# Substitutions in an antibody Fv directed at a Mesorhizobium protein

The target is a bacterial spore germination immunoglobulin-like domain-containing protein from Mesorhizobium.

Target sequence, possibly a single domain of the protein: MEVTVRGTLPVGDTTENVTYFILDTAKRAIVGQVILPKAVPRSLAVSLTVKVPSTAGSLAIGTFDDGGNFQVASFLRVEIPAVDPSADRSDGAVGPSGR

Starting Fv, numbered sequentially along each chain: VH: QVQLVQSGAEVKKPGSSVKVSCKASGYKFTANAMHWVRQAPGQGLEWMGEILIGWDYTDYNQRFKGRVTITADESTSTAYMELSSLRSEDTAVYYCARSKPGHIHILDIWGQGTLVTVSS VL: DIVMTQTPLSLSVTPGQPASISCRSSQSLLFYGDNFLLHWYLQKPGQSPQLLIYELSLRASGVPDRFSGSGSGTDFTLKISRVEAEDVGVYYCMQTLQSPRTFGQGTKLEIK

Backbone model:
């Protein structure tokens, strides 16, 4: 299935890219990856699709630090397509972007 | 010091399999990627696939049609590449290479290479 | 698959002179923020490949500043401002934008 990675990249003066991993938190399995700039000179919104296994559930996005620890990228989120895009976006619910 | 040490050269018959090992030392093995790249005699480099150590994440070059399997053993800090249904054109030097920490796509440390010769 | 094409395939350079190696991709390697997932490796005679330049223009640790990478879109260049004897080997460009990751066919640098 395709999921959407959304958020706003940090502001900074680097040209370096980093790999963000999509973690299925229930399975403790990496199910996808996306490469994005570590930072950008001006605030930049990102919205892109990533293919993950159709069995993927609760998803987190983050990086591995030099010690091998997973660090959640709080400026990004993974949005799973809803069955009905008009279904409510109750507090804390994940829904399609643009709503 | 960061080091990748591979198993020794192998001579194989067509139709058999080979499993090359790559022992890592001097860094945290888990949550870093290991890649496998081969080089036929006098030829260029060919990417075979990658594994994220400690996680169920592999990515393979489909050119090999499922003949390649990449695994790792965290307890021994060792990655493995198995190539099945060997043919003469699989004769090559096989390299392991680790990813730069935090950058799965950048291969900063390479093993010494393992020559696999496939002949009748 | 993204095809990477290097020119020239062979280069003979007088010591102290500059060298330039071209790499062309079959599709754009541009990514967010004007970044390019294009890297350069050197394989010295009898050795494993070693990282030279990553993400277009960033030098790997220990790589002298006489090596530089540049380019955009589908056209990329590795430059050596002053070639030294230790620079002999085969240079490969590599893209990691898409799976499978692919290398150029290599450029052999020799001293004349």
């Amino acid at each position: 299935m395709e999921v959407t990675v959304r958020g706003t990249l940090p502001v900074g003066d680097t040209t370096e890219n980093v790999t963000y991993f999509i973690l299925d938190t229930a399975k403790r399995a990496i199910v996808g990856q996306v490469i994005l700039p570590k930072a950008v000179p001006r605030s930049l919104a990102v919205s892109l699709t990533v293919k993950v296994p159709s069995t993927a559930g609760s998803l987190a996005i983050g990086t591995f630090d030099d010690g091998g620890n997973f660090q959640v990228a709080s400026f990004l989120r993974v949005e799973i397509p809803a069955v009905d895009p008009s279904a409510d976006r109750s507090d804390g619910a994940v829904g399609p972007s643009g709503r | 010091q960061v080091q990748l040490v591979q198993s020794g050269a192998e001579v194989k018959k067509p139709g058999s399999s080979v499993k090359v090992s790559c022992k890592a030392s001097g860094y945290k093995f888990t949550a870093n990627a290991m890649h496998w790249v081969r080089q036929a005699p006098g030829q260029g480099l060919e990417w075979m696939g990658e594994i994220l150590i400690g996680w169920d994440y592999t990515d393979y070059n489909q050119r090999f049609k499922g003949r390649v399997t990449i695994t790792a053993d965290e307890s021994t800090s060792t990655a493995y590449m198995e190539l099945s249904s060997l043919r003469s054109e699989d004769t090559a030097v096989y390299y392991c290479a680790r990813s730069k920490p935090g950058h799965i796509h950048i291969l900063d440390i390479w093993g010494q290479g393992t020559l696999v010769t496939v002949s009748s | 698959d993204i095809v990477m094409t290097q020119t020239p395939l062979s280069l003979s350079v007088t010591p102290g002179q500059p060298a330039s190696i071209s790499c062309r991709s079959s599709q754009s390697l541009l990514f967010y923020g004007d970044n390019f997932l294009l890297h350069w490796y050197l394989q010295k005679p009898g050795q494993s490949p070693q990282l030279l330049i990553y993400e277009l223009s960033l030098r790997a640790s220990g790589v002298p500043d006489r090596f530089s990478g540049s380019g955009s879109g589908t056209d990329f260049t590795l430059k050596i401002s002053r070639v030294e004897a230790e620079d002999v080997g085969v240079y490969y460009c590599m893209q990691t934008l898409q799976s499978p990751r692919t290398f150029g066919q290599g450029t052999k640098l020799e001293i004349k």

All structures and binding outcomes described here are computational predictions, and none has been measured.

## Light-chain R101G

Light-chain R101, in CDR-L3, only grazes target Q33. Carrying R101G, the binder is predicted to bind worse than the starting design, which remains the incumbent, the best design so far and the basis for the next variant.

The variant cannot be placed reliably on the target, and so marginal a contact hardly explains the loss. The arginine may support neighbouring loops, or glycine may make CDR-L3 too flexible.

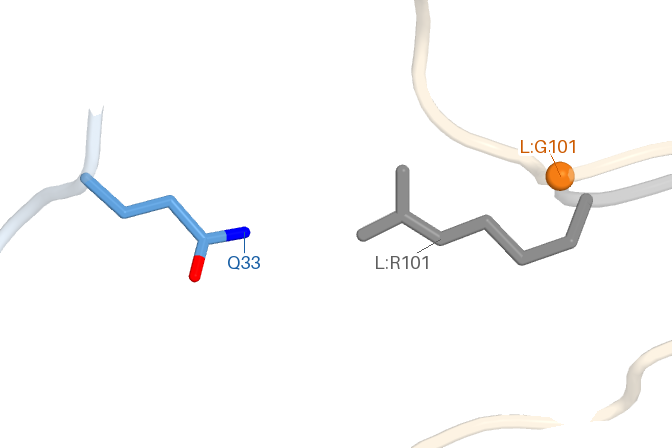
Light-chain R101G beside target Q33, with the old side chain in gray, the new residue in orange and the target in blue. Each close-up shows one of several predicted models, with close polar atoms joined by dashes; the text follows the consensus of the predictions, so the two can differ.

## Light-chain Y32W

Light-chain Y32, in CDR-L1, rests against target P37, V46 and L48 and forms a hydrogen bond to the backbone of target S47. Judged against the incumbent, the Y32W variant's modelled hold on the target is looser, so tyrosine stays.

No dependable binding geometry emerges. Tyrosine offers a ring to the hydrophobic patch and a hydroxyl to the adjacent backbone, and the bulkier indole probably cannot satisfy both at once.

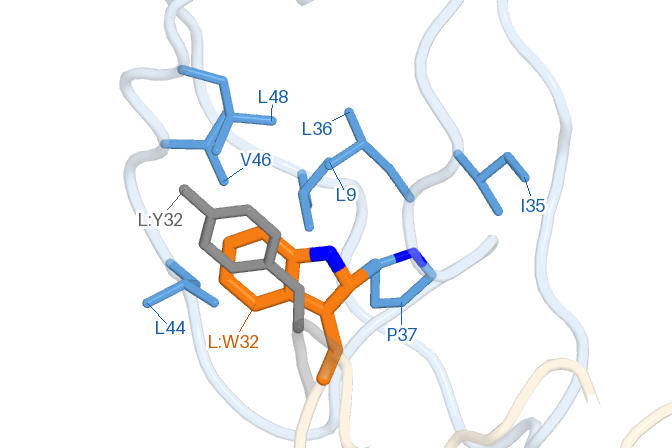
Light-chain Y32W among target residues including P37, V46 and L48.

## Heavy-chain A31G + light-chain Y32F

Heavy-chain A31, in CDR-H1, touches target F64 and G68, while light-chain Y32 joins the patch around target V46 to the S47 backbone. The A31G + Y32F pair compromises predicted affinity for the target and is not retained.

The modelled complex is too uncertain to assign contacts. Glycine removes a methyl group and frees the backbone, and phenylalanine lacks the hydrogen-bonding hydroxyl. Either could be responsible, since neither is tested alone.

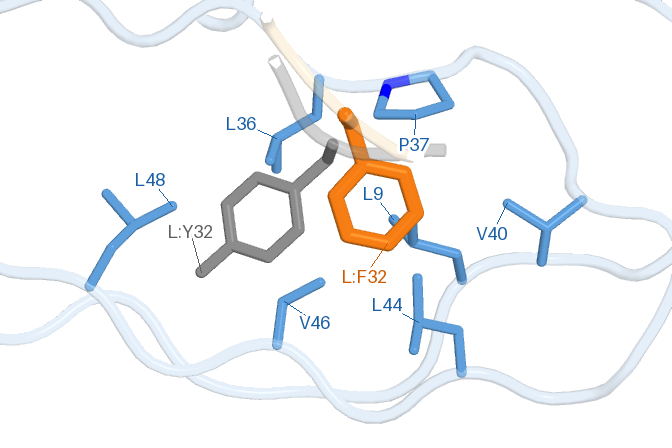
Light-chain Y32F, with the variant laid onto the earlier design's pose, near target P37, V46 and L48.

## Light-chain Y32L + L58H

Light-chain Y32, with its contacts to target P37, V46, S47 and L48, now changes together with light-chain L58, a CDR-L2 residue that brushes target T15 and E16. With Y32L + L58H, the binder is expected to bind less well than the incumbent, which stands.

Again the binding mode is unresolved. Leucine keeps hydrophobicity but gives up both ring and hydroxyl. The result agrees with a preference for tyrosine here, although the histidine may contribute to the loss.

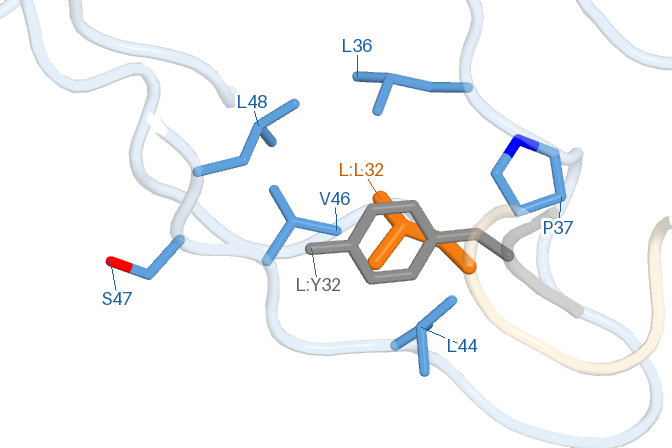
Light-chain Y32L near target P37, V46, S47 and L48.

## Light-chain L37V

Light-chain L37, in CDR-L1, lies against target I35. Relative to the incumbent, the L37V variant has a looser computed hold on the target, and leucine is kept.

There is no trustworthy structure from which to read new contacts. Valine is also hydrophobic, but it is shorter and branches closer to the backbone, so it may fail to reach the target isoleucine.

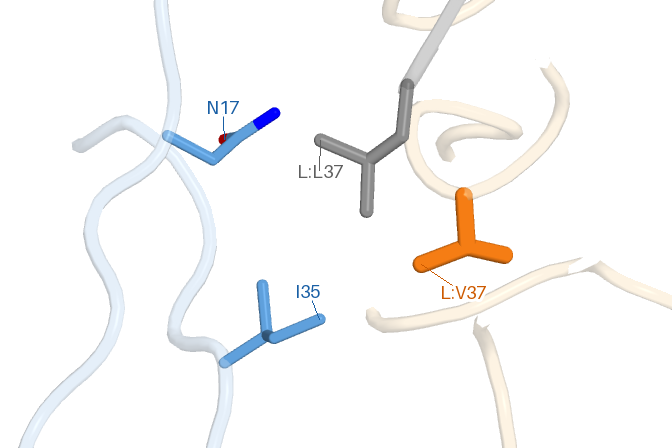
Light-chain L37V beside target N17 and I35.

## Heavy-chain I104N

Heavy-chain I104, in CDR-H3, sits against the target strand residues T19, F21 and Q33, with a hydrogen bond from its backbone to T19. The I104N substitution boosts predicted affinity, and the variant becomes the incumbent.

Asparagine preserves the backbone bond and the contacts with target T19 and F21, and adds a hydrogen bond to Q33. This surface is partly polar, and an amide of about the same size as isoleucine probably suits it by supplying a bonding partner without crowding.

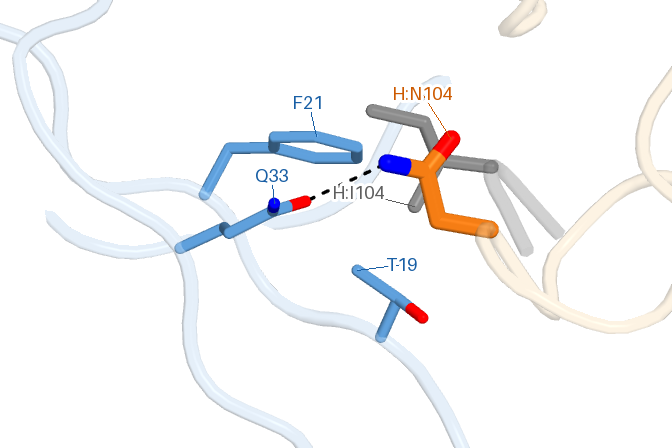
Heavy-chain I104N with target T19, F21 and Q33.

## Heavy-chain G102S + light-chain L58K

Heavy-chain G102, in CDR-H3, shares a backbone-to-backbone hydrogen bond with target T19, and light-chain L58 lies at the fringe of target T15 and E16. Carrying G102S + L58K, the binder is predicted to bind far better than the incumbent, and both substitutions are carried forward.

Serine keeps the backbone bond and lysine only skims target T15, so local contacts do not explain so large a gain. Elsewhere, heavy-chain W55 gains a backbone-to-backbone bond with target I30, heavy-chain Y57 bonds to target Q33, and heavy-chain P101 meets target F64. Heavy-chain H103 loses its packing against target E16, and light-chain N35 its bond to target K38. Serine may restrain the loop, and lysine may suit the acidic neighbourhood of target E16, but their contributions cannot be separated.

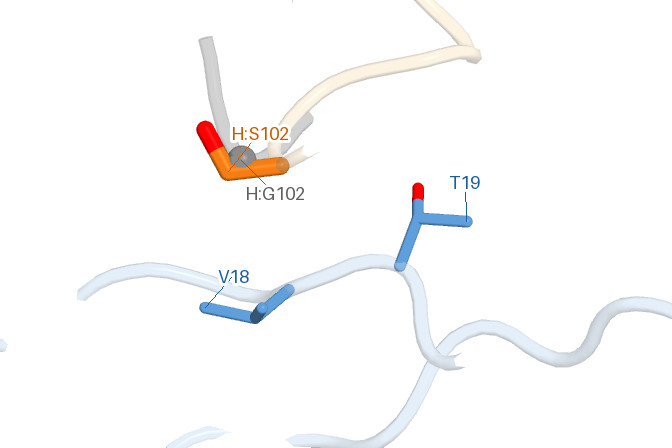
Heavy-chain G102S beside target V18 and T19.

## Heavy-chain N104Q

In the incumbent, heavy-chain N104 touches target T19, bonds to it through the backbone, and also hydrogen-bonds to target Q33. The N104Q variant's predicted hold is looser by comparison, so asparagine remains.

Glutamine keeps the interactions with target T19 and reaches F21, but no longer bonds to Q33. The bonds from heavy-chain W55 to target I30 and from heavy-chain Y57 to target Q33 also disappear. The extra methylene probably carries the amide out of register, suggesting that length matters here as well as polarity.

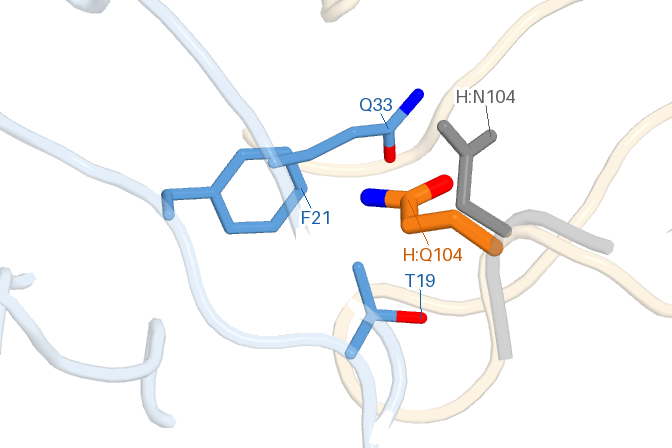
Heavy-chain N104Q with target T19, F21 and Q33.

## Light-chain E55N

Light-chain E55, in CDR-L2, makes only glancing contact with target N17 in the incumbent. The E55N substitution severely compromises computed affinity and is discarded.

The new asparagine just reaches target E16, and CDR-H3 contacts rearrange. Heavy-chain H103 loses its hydrogen bond to target E16, while heavy-chain N104 trades packing against target T19 for packing and a hydrogen bond at target N17. Heavy-chain P101 picks up target F21, and heavy-chain W55 loses its backbone bond with target I30. The glutamate's charge or length may therefore help to position CDR-H3, a role that its slight direct contact would conceal.

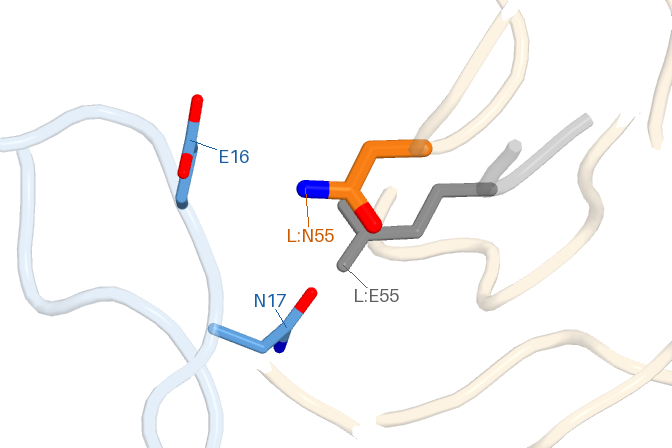
Light-chain E55N near target E16 and N17.

## Heavy-chain Y57M + N104H

Heavy-chain Y57, in CDR-H2, lies along target I30, V31 and G32, and heavy-chain N104 engages target T19; both hydrogen-bond to target Q33. With Y57M + N104H, the binder is expected to bind far worse than the incumbent, and neither change is kept.

The prediction settles on no clear arrangement. Methionine lacks the tyrosine's flat ring and hydroxyl, and histidine is bulkier than asparagine, so the bonding around target Q33 may be disturbed from both sides.

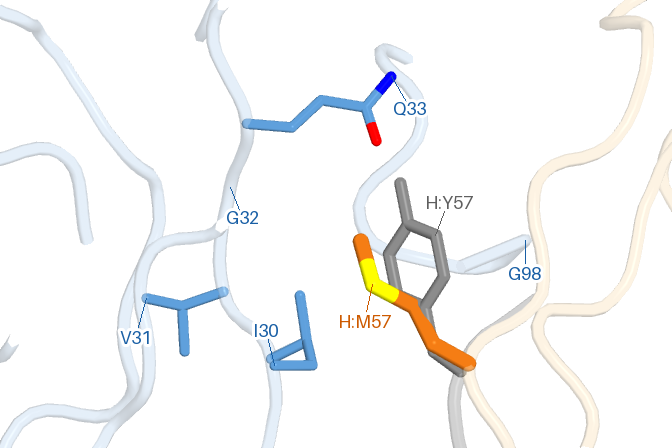
Heavy-chain Y57M alongside target I30, V31, G32 and Q33.

## Heavy-chain P101K

Heavy-chain P101, in CDR-H3, contacts target F64. Judged against the incumbent, the P101K variant's modelled hold is firmer, and it takes over as the incumbent.

Lysine still rests on target F64. Heavy-chain W55 gains contact with target A29 but loses its backbone bond with I30, heavy-chain H103 regains packing against target E16, and heavy-chain A31 leaves target F64 and G68. Lysine's aliphatic stem plausibly replaces the proline ring, while a freer backbone or a positive charge near target D66 may provide the benefit.

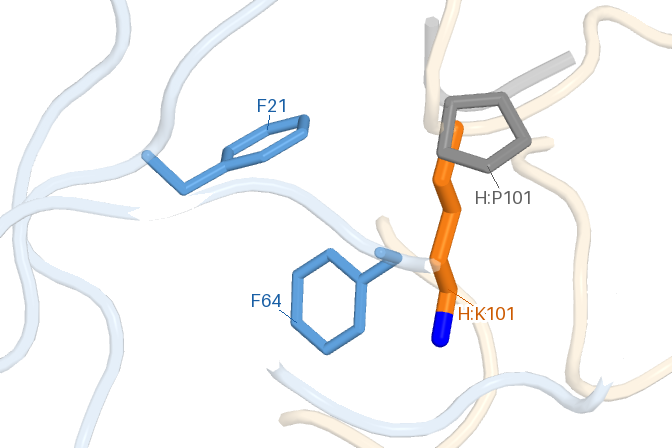
Heavy-chain P101K with target F21 and F64.

## Heavy-chain Y57N + S102Y

Heavy-chain Y57 covers target I30, V31 and G32, and heavy-chain S102 pairs its backbone with that of target T19. The Y57N + S102Y combination greatly compromises predicted affinity, leaving the incumbent in place.

New contacts cannot be assigned with confidence. Asparagine would cover less of the target strand, and a tyrosine might crowd the close backbone pairing, but either explanation remains an inference.

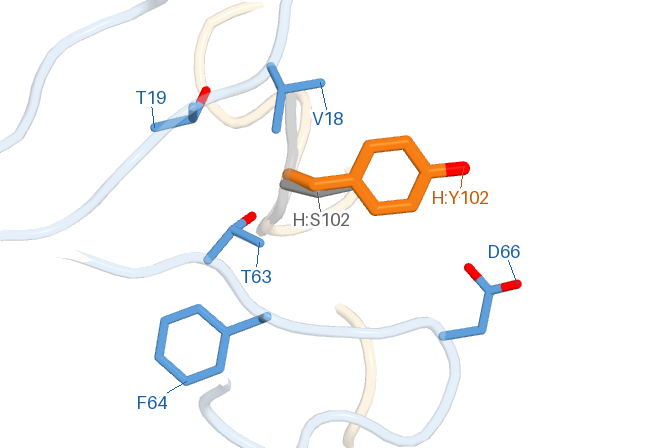
Heavy-chain S102Y near target V18, T19, T63, F64 and D66.

## Heavy-chain E50T + light-chain F31M

Heavy-chain E50, in CDR-H2, hydrogen-bonds to target Q33, and light-chain F31, in CDR-L1, nestles against target N17, I35, L36 and P37. Carrying E50T + F31M, the binder is predicted to bind better than the incumbent, and both substitutions are adopted.

Threonine makes no persistent target contact, whereas methionine keeps all of the phenylalanine's partners. Heavy-chain K100 gains a salt bridge with target D66, and light-chain K58 a hydrogen bond to target T15. Heavy-chain N104 now bonds to target T19 through its side chain instead of its backbone, and heavy-chain W55 leaves target A29. A flexible methionine or the removal of a negative charge may let the interface settle more favourably, though neither substitution can be credited alone.

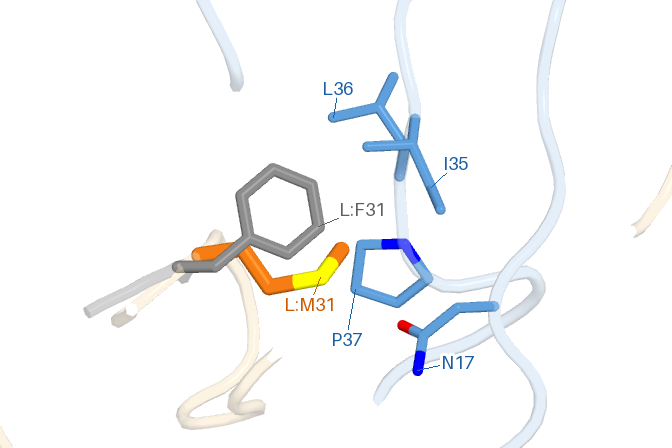
Light-chain F31M among target N17, I35, L36 and P37.

## Heavy-chain K101R + N104Y

Heavy-chain K101 rests on target F64, while heavy-chain N104 hydrogen-bonds to target T19 and Q33. Compared with the incumbent, the K101R + N104Y variant has a much looser computed hold and is set aside.

Arginine forms a salt bridge with target D66 and bonds to the backbone of F64 and D65. Tyrosine touches target T19 and F21 but makes neither of the asparagine's hydrogen bonds. Heavy-chain L52 loses target I30, heavy-chain Y57 exchanges target V31 for F21, and heavy-chain K28 moves its bond from target G67 to D66. Excess bulk at heavy-chain position 104 would fit the glutamine and histidine variants, although arginine may also pull the loop out of place despite its added contacts.

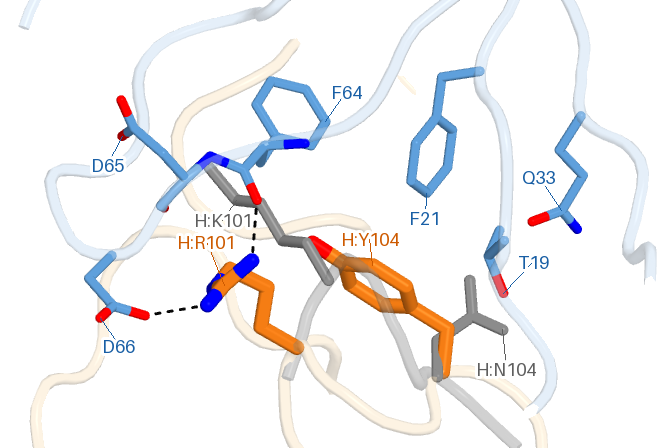
Heavy-chain K101R + N104Y with target T19, F21, Q33, F64, D65 and D66.

## Heavy-chain L52K + K101F

Heavy-chain L52, in CDR-H2, lies against target F21 and I30, and heavy-chain K101 against target F64. The L52K + K101F pair compromises predicted affinity, and the incumbent is unchanged.

Both new residues keep those partners, and phenylalanine adds target F21, but the binder shifts on the target. The salt bridge from heavy-chain K100 to target D66 is lost, as is the contact of heavy-chain Y57 with target V31, and heavy-chain N104 reverts to a backbone bond with target T19. New contacts from heavy-chain W55 and H103, to target A29 and N17 respectively, apparently do not compensate. A charge on a hydrophobic patch or a rigid ring in CDR-H3 could each drive the shift.

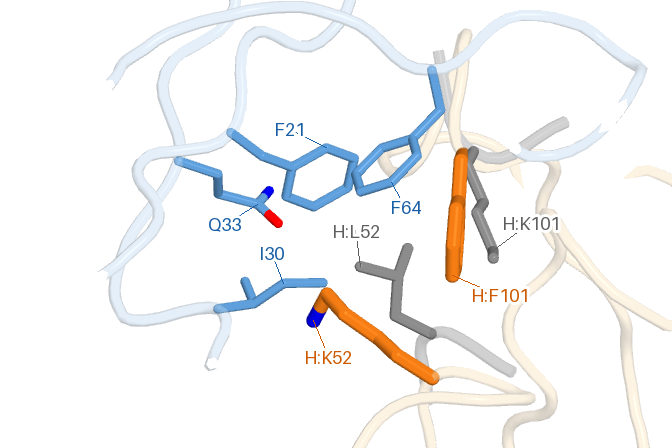
Heavy-chain L52K + K101F with target F21, I30, Q33 and F64.

## The final design and what the predictions favour

The best design combines heavy-chain E50T + P101K + G102S + N104 in place of I104 with light-chain F31M + L58K. It is predicted to bind far better than the starting Fv, and its interface is modelled with confidence.

Final Fv: VH: QVQLVQSGAEVKKPGSSVKVSCKASGYKFTANAMHWVRQAPGQGLEWMGTILIGWDYTDYNQRFKGRVTITADESTSTAYMELSSLRSEDTAVYYCARSKKSHNHILDIWGQGTLVTVSS VL: DIVMTQTPLSLSVTPGQPASISCRSSQSLLMYGDNFLLHWYLQKPGQSPQLLIYELSKRASGVPDRFSGSGSGTDFTLKISRVEAEDVGVYYCMQTLQSPRTFGQGTKLEIK

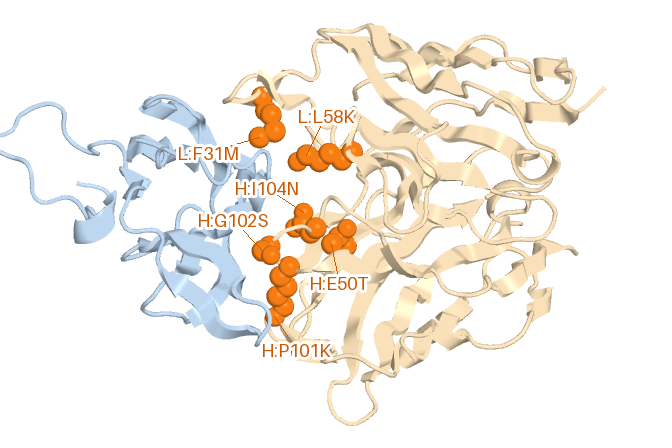
The final complex, with the target in pale blue, the binder in pale orange and the side chains that differ from the start as orange spheres.

The predictions favour a polar CDR-H3 flanked by hydrophobic contacts. In the heavy chain, S102 pairs with the backbone of target T19, H103 bonds to target E16, and H105 lies against target N17 and I35. Heavy-chain position 104 is best served by a short amide that reaches target T19 and Q33. Lysines suit heavy-chain positions 100 and 101, the first pairing with target D66 and the second resting on target F64. Of the retained substitutions, only heavy-chain I104N and P101K show a benefit in isolation.

On one flank, heavy-chain L52, W55 and Y57 supply aliphatic and aromatic surface to target F21, L23, I30, V31 and F64, and heavy-chain K28 bonds to the backbone of target G67. On the other, light-chain M31, Y32 and L37 cover target I35 to P37, with the tyrosine extending to L44, V46, L48 and the S47 backbone. Light-chain N35, E55 and K58 provide polar partners for target N17 and T15.

The predictions disfavour replacing light-chain Y32, shortening light-chain L37, exchanging light-chain E55 for asparagine or R101 for glycine, and enlarging heavy-chain N104. On the less direct evidence of paired substitutions, they also argue against removing the ring of heavy-chain Y57, putting a charge at heavy-chain position 52, or placing an aromatic side chain at heavy-chain position 101 or 102.